Designing a minibinder against a Gossypium AB hydrolase-1 domain-containing protein

Target sequence: MEKKGHFVLIHGASHGAWCWYKVIPQLKSVGHKVTAMDMAGAGIHPKQVHEFKEKMDSDKAMDSQFLFHNGLDKPPTSACLGPNFMASKFYQLSPPEDLTLALTLVRHVGFFNDEESIKAVALTKEKYGTVPRVYIVCGKDNILKQDFQRWIVESSPPNEVKLIPDSDHMIMFSKPKELCSCLEEIAEKYT

Starting binder sequence: SIPPPFLGDPELFFTDDPDEELLERRESEILGVVPFVKEELGDEVKDPTLVVVGTNVILVTPPSS

Folding the sequences together gives this model.
């Protein structure tokens, strides 16, 4: 009846495996194997840093801080996400204690500029672009606005789109039970 | 070894108008998780595995024997 599967939970930028602390026990309690690991930081995908001054809206960055290790006349080298920025853009529907935890644990986000990434993107997409995947829309996400999420889905259609309508960007904190139910449905259907 | 994928573009957090280049970089970050997970798990990828990354759940299957 119920299939036991293996979930690998990959945190996003600035975060760590700790962000899955509510999800891990729920998936384990029904018998799944769960792996969550800290990512070291440096990516295999190059980033092209746009002119930060011209593109950055100071209202959008709020209390975030930028580091300019190569000098102020060069693009920034890292950012520290500000507490008010995180509260309003990532965690606006998450429990306050989870934001408090996050504020003690988040790390700087590095800016990387490497032109080889465009070739790596094409090769990765060629080899892995047809793997089955499901896109889960966080319905109240203040980072990935609805129009941008629609564009993502239209540009690279997944096998299925699911919606969790009252989640902020940090769905593992704002809607952990709903996420776990969704993940179990996906496991039942695709494994 | 395969370096860990970069999972979060700072430009995404701080720009008003994401463009096609940002979209492609995000897709690359997401898909790059597949080979990384296969290397890190090695023999533990014996059964179908669901990788949860950003807004995506990706099915990773064991290699054929």
């Amino acid at each position: 009846m119920e299939k036991k599967g293996h979930f690998v939970l990959i945190h996003g930028a600035s975060h760590g495996a700790w962000c899955w602390y509510k999800v891990i026990p729920q998936l384990k309690s029904v018998g799944h194997k769960v792996t969550a690991m800290d990512m070291a930081g440096a990516g295999i995908h190059p980033k092209q840093v746009h002119e930060f001054k011209e593109k950055m809206d100071s209202d959008k960055a709020m209390d975030s801080q930028f580091l300019f290790h190569n000098g102020l006349d060069k693009p920034p080298t890292s950012a520290c996400l500000g507490p008010n920025f995180m509260a309003s853009k990532f965690y606006q529907l998450s429990p306050p204690e989870d934001l408090t935890l996050a504020l003690t644990l988040v790390r700087h986000v590095g800016f990387f500029n490497d032109e080889e990434s465009i070739k790596a993107v094409a090769l990765t997409k060629e080899k892995y672009g047809t793997v089955p995947r499901v896109y889960i829309v966080c319905g109240k996400d203040n980072i990935l606005k609805q129009d941008f999420q629609r564009w993502i889905v239209e540009s690279s259609p997944p096998n299925e789109v699911k919606l969790i309508p009252d989640s902020d960007h940090m769905i593992m904190f704002s809607k952990p039970k709903e996420l776990c139910s969704c993940l179990e449905e996906i496991a039942e259907k695709y494994t | 070894s395969i370096p860990p994928p970069f999972l979060g573009d700072p430009e995404l957090f701080f720009t008003d108008d994401p463009d096609e280049e940002l979209l492609e970089r995000r897709e690359s970050e997401i898909l790059g998780v597949v080979p990384f997970v296969k290397e890190e798990l090695g023999d533990e990828v014996k059964d179908p595995t669901l990788v949860v990354v950003g807004t995506n759940v990706i099915l990773v299957t064991p290699p054929s024997s």

All structures and binding effects here are predictions from modelled interfaces, not measurements.

1. Q: Binder Val57, in the second strand, pairs backbones with target Val134 and touches Ile136, Leu183 and Ile186. Is V57L a gain-of-binding substitution? A: No, predicted binding falls sharply. The binder shifts, and leucine trades those contacts for target Tyr135. A compact, beta-branched residue probably suits this strand better.

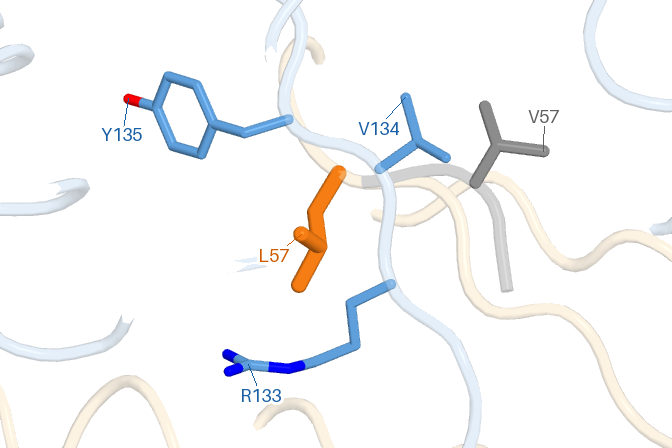
V57L near target Arg133, Val134 and Tyr135, with the old binder overlaid on the new pose, the old side chain gray, the new orange and target residues blue. In every panel, a dashed line is a polar contact in that particular model; only those that persist from model to model count as bonds in the text.

2. Q: Binder loop residue Pro18 rests on target Phe148. Is P18I, combined with V57R at that same strand position, bad news for binding? A: Yes, predicted binding suffers. In a shifted pose, Ile18 adds target Trp151, while Arg57 meets only Tyr135. Losing valine's contacts may again be responsible, though neither substitution is isolated.

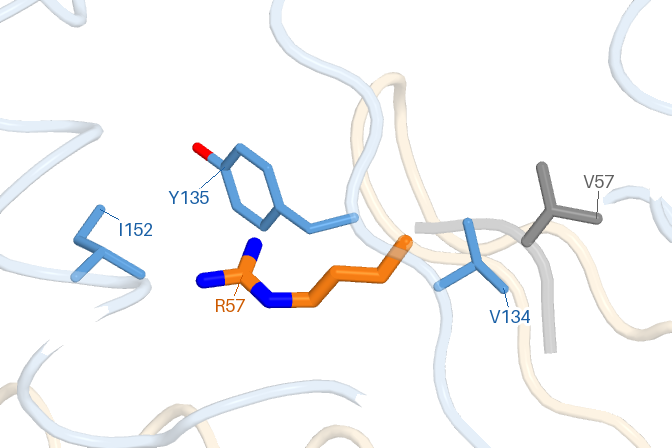
V57R near target Val134, Tyr135 and Ile152, with the old binder overlaid.

3. Q: In the binder's loops, Pro4 touches target Ala40, and Pro18 touches Phe148. Is binding lower or higher after P4M and P18F? A: Lower, in the prediction. The pose moves, placing Met4 on target Met39 and Phe18 on Asp147, Phe148 and Trp151. Removing two prolines may cost more in rigidity than the added packing repays.

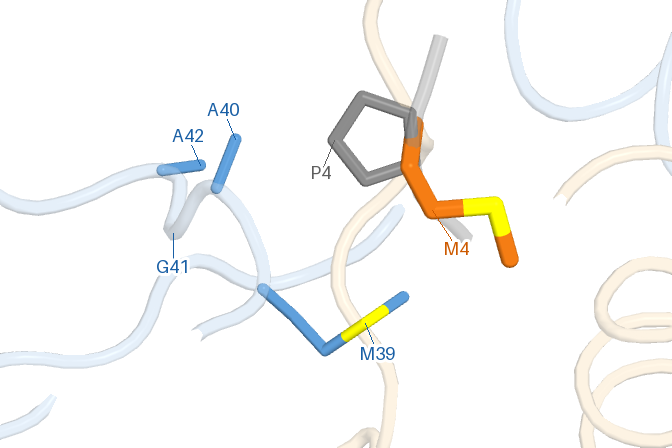
P4M beside target Met39 and Ala40.

4. Q: Thr49, in the binder's first strand, lies against target His6 and Val8. Would T49D tighten or loosen the grip? A: Loosen it, as modelled. The binder repositions, and Asp49 meets target Thr191 instead. A charged side chain is probably a poor neighbour for the target's nonpolar Val8.

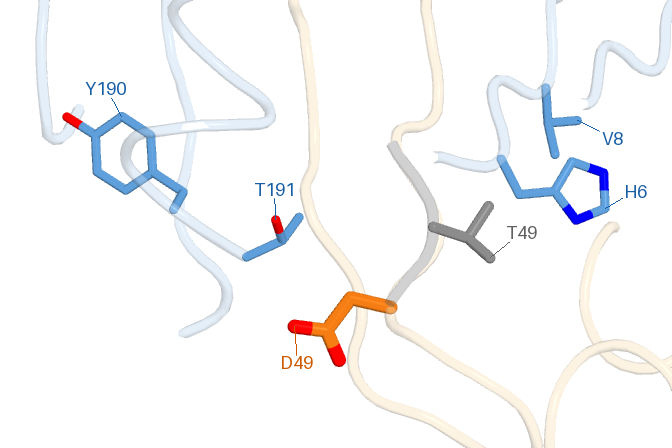
T49D with target His6, Val8 and Thr191.

5. Q: Phe14, in the binder's first helix, nestles among target Ala61, Ser64, Phe66, Leu81 and Phe85. Is F14Y an upgrade or a downgrade? A: A predicted downgrade. Of those partners, tyrosine keeps only Phe66. This largely hydrophobic pocket seems to accommodate the added hydroxyl poorly.

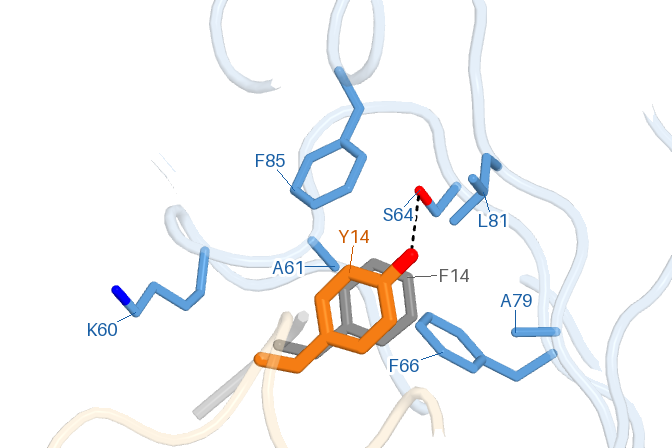
F14Y among target Ala61, Phe66, Leu81 and Phe85.

6. Q: In the binder's loops, Phe6 touches target Gly43, Gly110 and Phe112, while Thr15's backbone hydrogen-bonds to target Lys60. Does a candidate with F6S and T15Y gain binding? A: No, it is predicted to lose binding. Ser6 retains only target Gly43, now hydrogen-bonding to its backbone. Tyr15 keeps its bond and adds target Phe52, Lys55 and Met56. Lost packing at position 6 may outweigh these gains, but either substitution could be responsible.

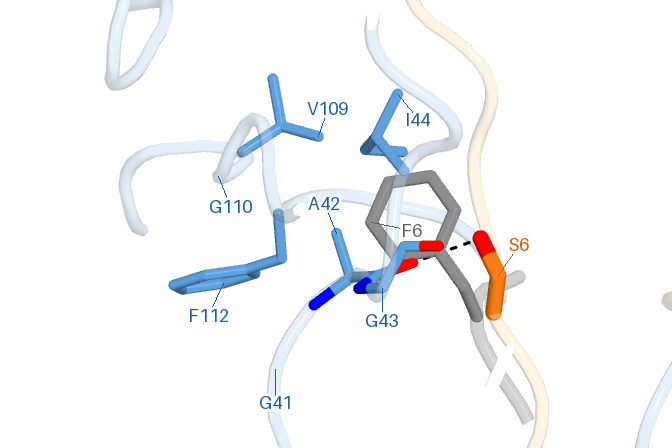
F6S near target Gly43, Gly110 and Phe112.

7. Q: Phe36, in the binder's second helix, lies on target Met37 and Met39, and binder Phe6 on Gly43, Gly110 and Phe112. Are F6R and F36W bad news? A: No, good news: predicted binding rises, and this candidate becomes the parent. Arg6 keeps target Phe112, and the larger Trp36 adds Ile10, perhaps filling that hydrophobic patch better. The pose also changes, and the binder's strands swap partners: Leu50 now pairs with target Pro132 and Val134, and Leu59 with Val8. Neither substitution can take sole credit.

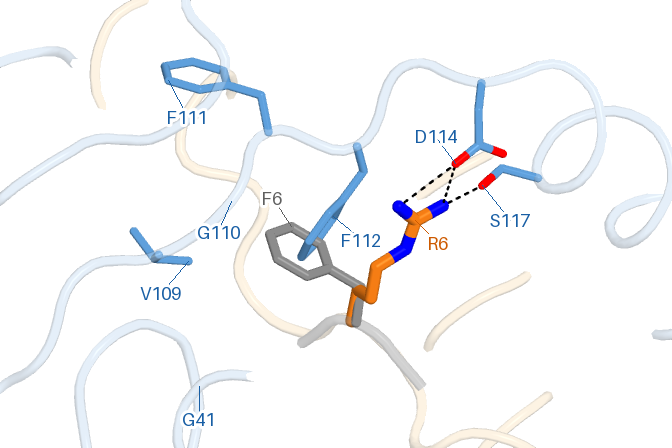
F6R near target Gly110, Phe111 and Phe112.

8. Q: Binder Phe13, in the first helix, touches target Ala13, Phe90 and Ile143, while second-strand Thr61 pairs with target His6. Is binding lower or higher after F13L and T61P? A: Lower, by prediction. The pose shifts, Leu13 loses target Ala13, and Pro61 merely grazes target Val131. Proline has no amide hydrogen and may disrupt strand pairing, although the smaller leucine could also contribute.

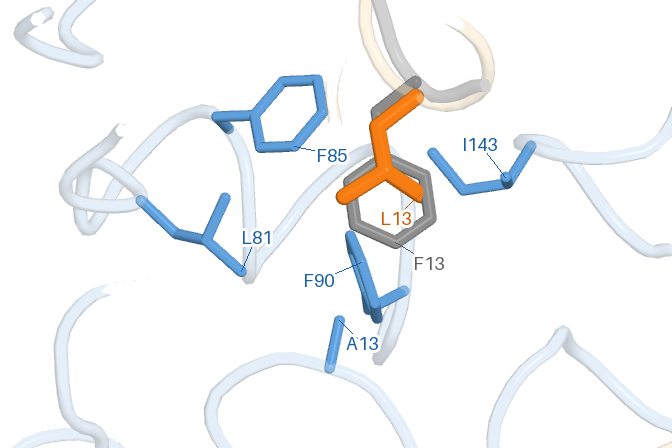
F13L among target Ala13, Phe90 and Ile143.

9. Q: Binder Trp36 covers target Ile10, Met37 and Met39. Would W36A tighten or loosen the grip? A: It is expected to loosen it. The binder moves, and alanine only brushes target Met39. This single substitution suggests that the patch needs a bulky hydrophobic partner.

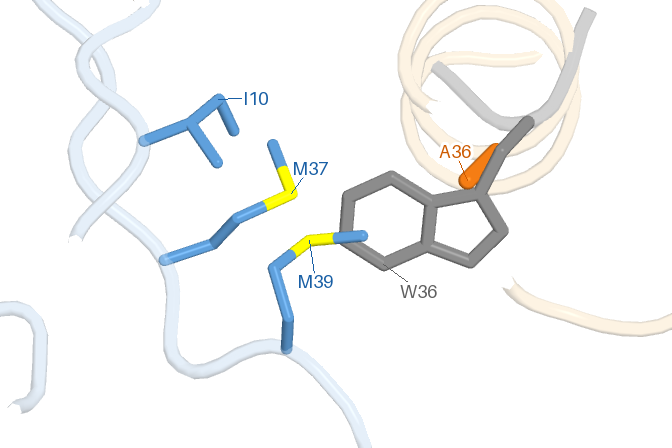
W36A with target Ile10, Met37 and Met39.

10. Q: Leu50, in the binder's first strand, touches target Val131 and Arg133 and pairs with Pro132 and Val134. Is L50H an upgrade or a downgrade? A: A large predicted downgrade. His50 pairs with target His6 and Val8 and touches Phe7 and Ala187, resembling the starting arrangement. The more polar ring may fail to support the parent's strand placement.

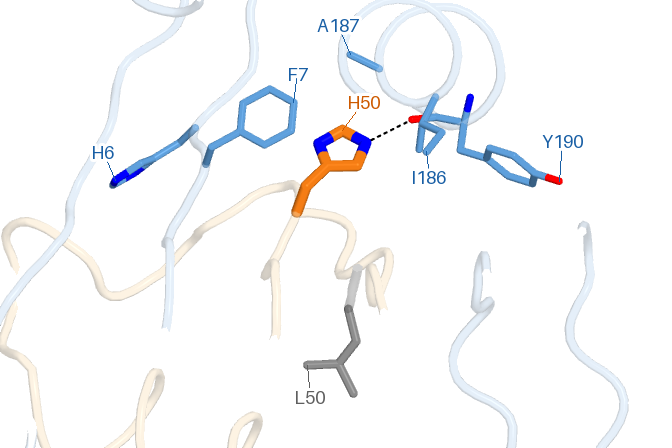
L50H near target His6, Phe7 and Ala187, with the old binder overlaid.

11. Q: Binder loop residue Asp9 touches target Phe112 and hydrogen-bonds to its backbone, while Thr49 now rests on target Pro132 and Tyr190. Do D9N and T49S make a gain-of-binding variant? A: No, computed binding drops steeply. Asn9 bonds to the backbone of target Phe111, and Ser49 moves to target His6. Losing threonine's branching may unsettle the strand, but the two effects cannot be separated.

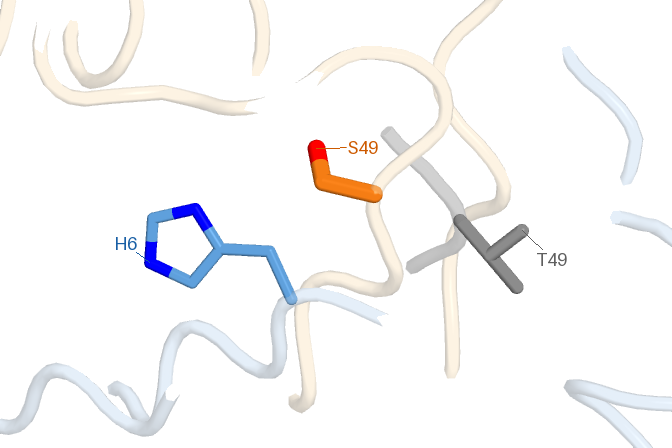
T49S beside target His6, with the old binder overlaid.

12. Q: In the binder's helices, Glu11 scarcely reaches target Phe111, and Leu41 touches target Val8, Thr35 and Met37. Are E11A and L41M bad news? A: No, the predicted news is neutral, and the parent stays. Ala11 remains peripheral, and Met41 keeps target Val8 and Thr35, plausibly because it resembles leucine in size and hydrophobicity.

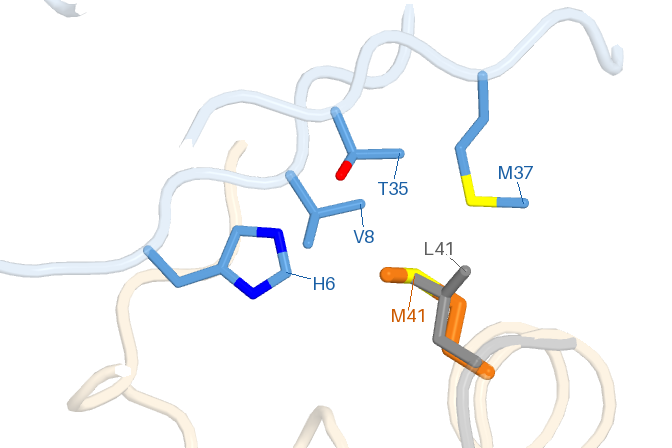
L41M near target Val8, Thr35 and Met37.

13. Q: Leu59, in the binder's second strand, meets target Val8 through both packing and backbone pairing. Is binding lower or higher after L59I? A: Neither; predicted binding is essentially the same, so the parent is kept. Isoleucine preserves both interactions, suggesting that either aliphatic shape serves.

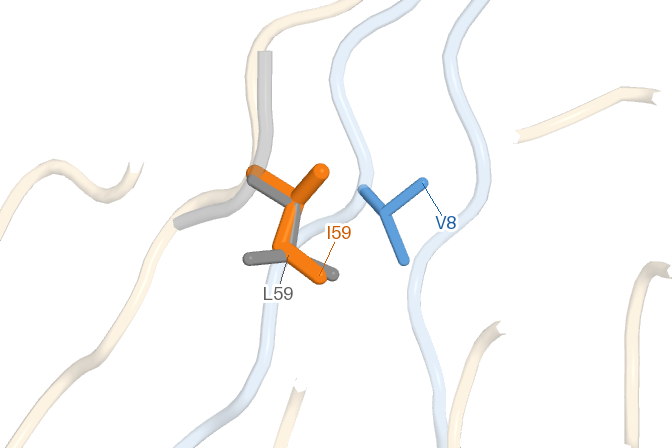
L59I beside target Val8.

14. Q: Binder Arg6 touches target Phe112, and first-helix Pro10 sits against target Ala79, Val109, Gly110 and Phe111. Would R6V with P10K tighten or loosen the grip? A: Loosen it greatly, as modelled. Val6 keeps target Phe112, but Lys10 loses Ala79 and Gly110, and binder Leu50 returns to target Phe7 and Val8. Flexible, charged lysine may fit proline's niche poorly, though valine could share the blame.

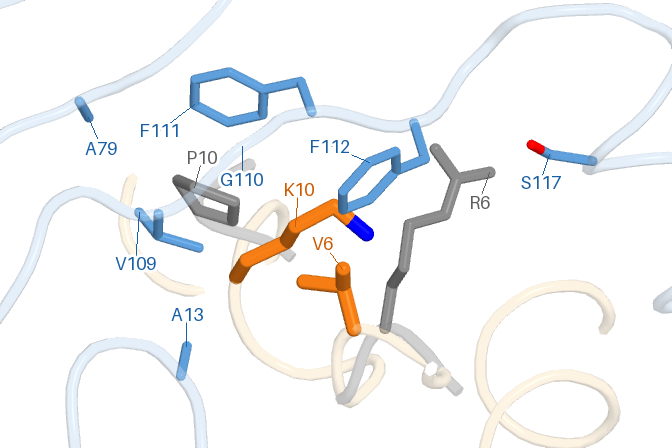
P10K and R6V with target Ala79, Val109, Phe111 and Phe112.

15. Q: Binder Asp9 leans on target Phe112 and bonds to its backbone. Is D9S an upgrade or a downgrade? A: A predicted upgrade, making this candidate the parent. Ser9 keeps the packing, while binder Glu11 takes over the hydrogen bond and settles against target Phe111. Serine, smaller than aspartate or asparagine, may leave room for that adjustment.

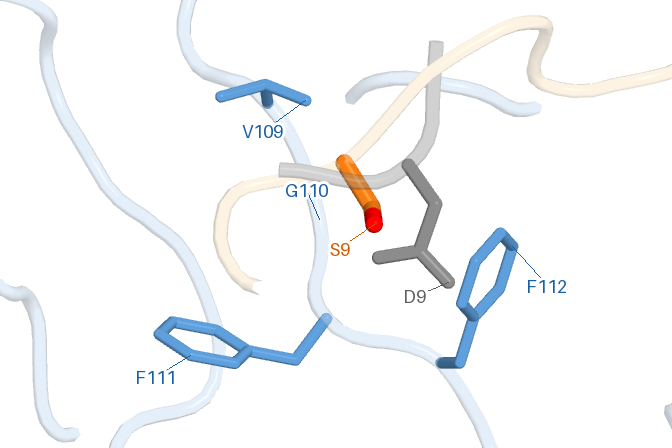
D9S near target Phe111 and Phe112.

16. Q: Binder loop residue Pro4 now touches target Met39 and Ala42. Should P4H be considered a gain-of-binding substitution? A: No, it loses predicted binding. His4 only skims target Ala40, and binder Glu11 loses its bond to target Phe112. Proline's rigid ring probably helps seat this loop.

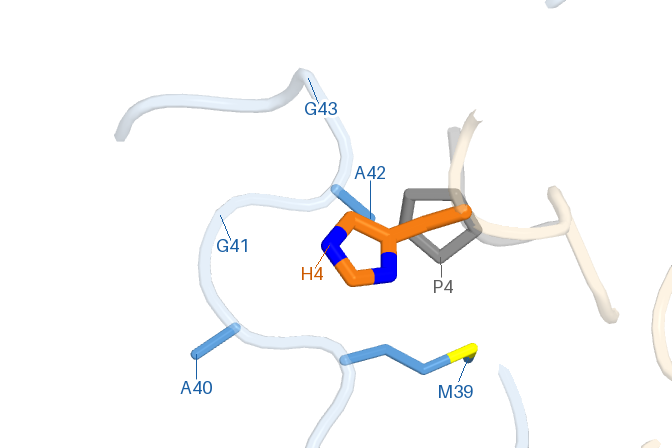
P4H beside target Met39, Ala40 and Ala42.

The best design carries F6R, D9S and F36W. Its interface is modelled with confidence, and it is predicted to bind far better than the starting binder.

Final sequence: SIPPPRLGSPELFFTDDPDEELLERRESEILGVVPWVKEELGDEVKDPTLVVVGTNVILVTPPSS

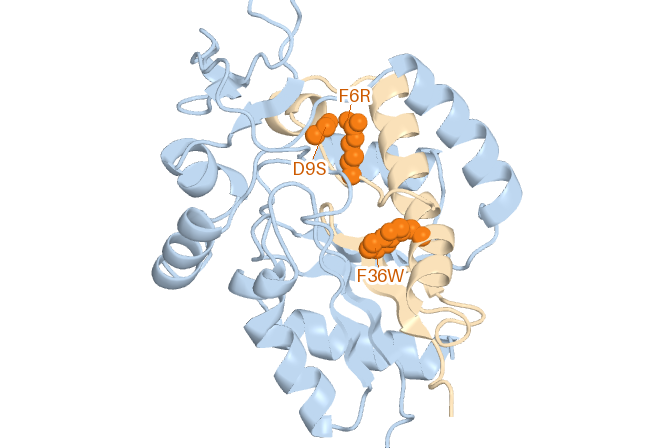
The final complex, with the target pale blue, the binder pale orange and the side chains from F6R, D9S and F36W as orange spheres.

For this target, the predictions favor closely fitting hydrophobic anchors. Binder Phe13 and Phe14 settle around target Leu81 and Phe85, and a large aromatic at binder position 36 covers target Ile10, Met37 and Met39. Near the binder's N-terminus, they favor a rigid Pro4 and a small Ser9. Support for Arg6, Pro10 and Phe13 is less direct, since those positions change only in paired substitutions.

They also favor pairing the binder's first strand with target Pro132 through Ile136, and its second with target His6 through Ile10. A nonpolar Leu50 appears to support this arrangement, while binder positions 41 and 59 tolerate similar hydrophobic residues. The substitutions to avoid are histidine at binder position 4 or 50, tyrosine at 14 and alanine at 36, along with aspartate at 49 and leucine at 57, at least in the starting arrangement.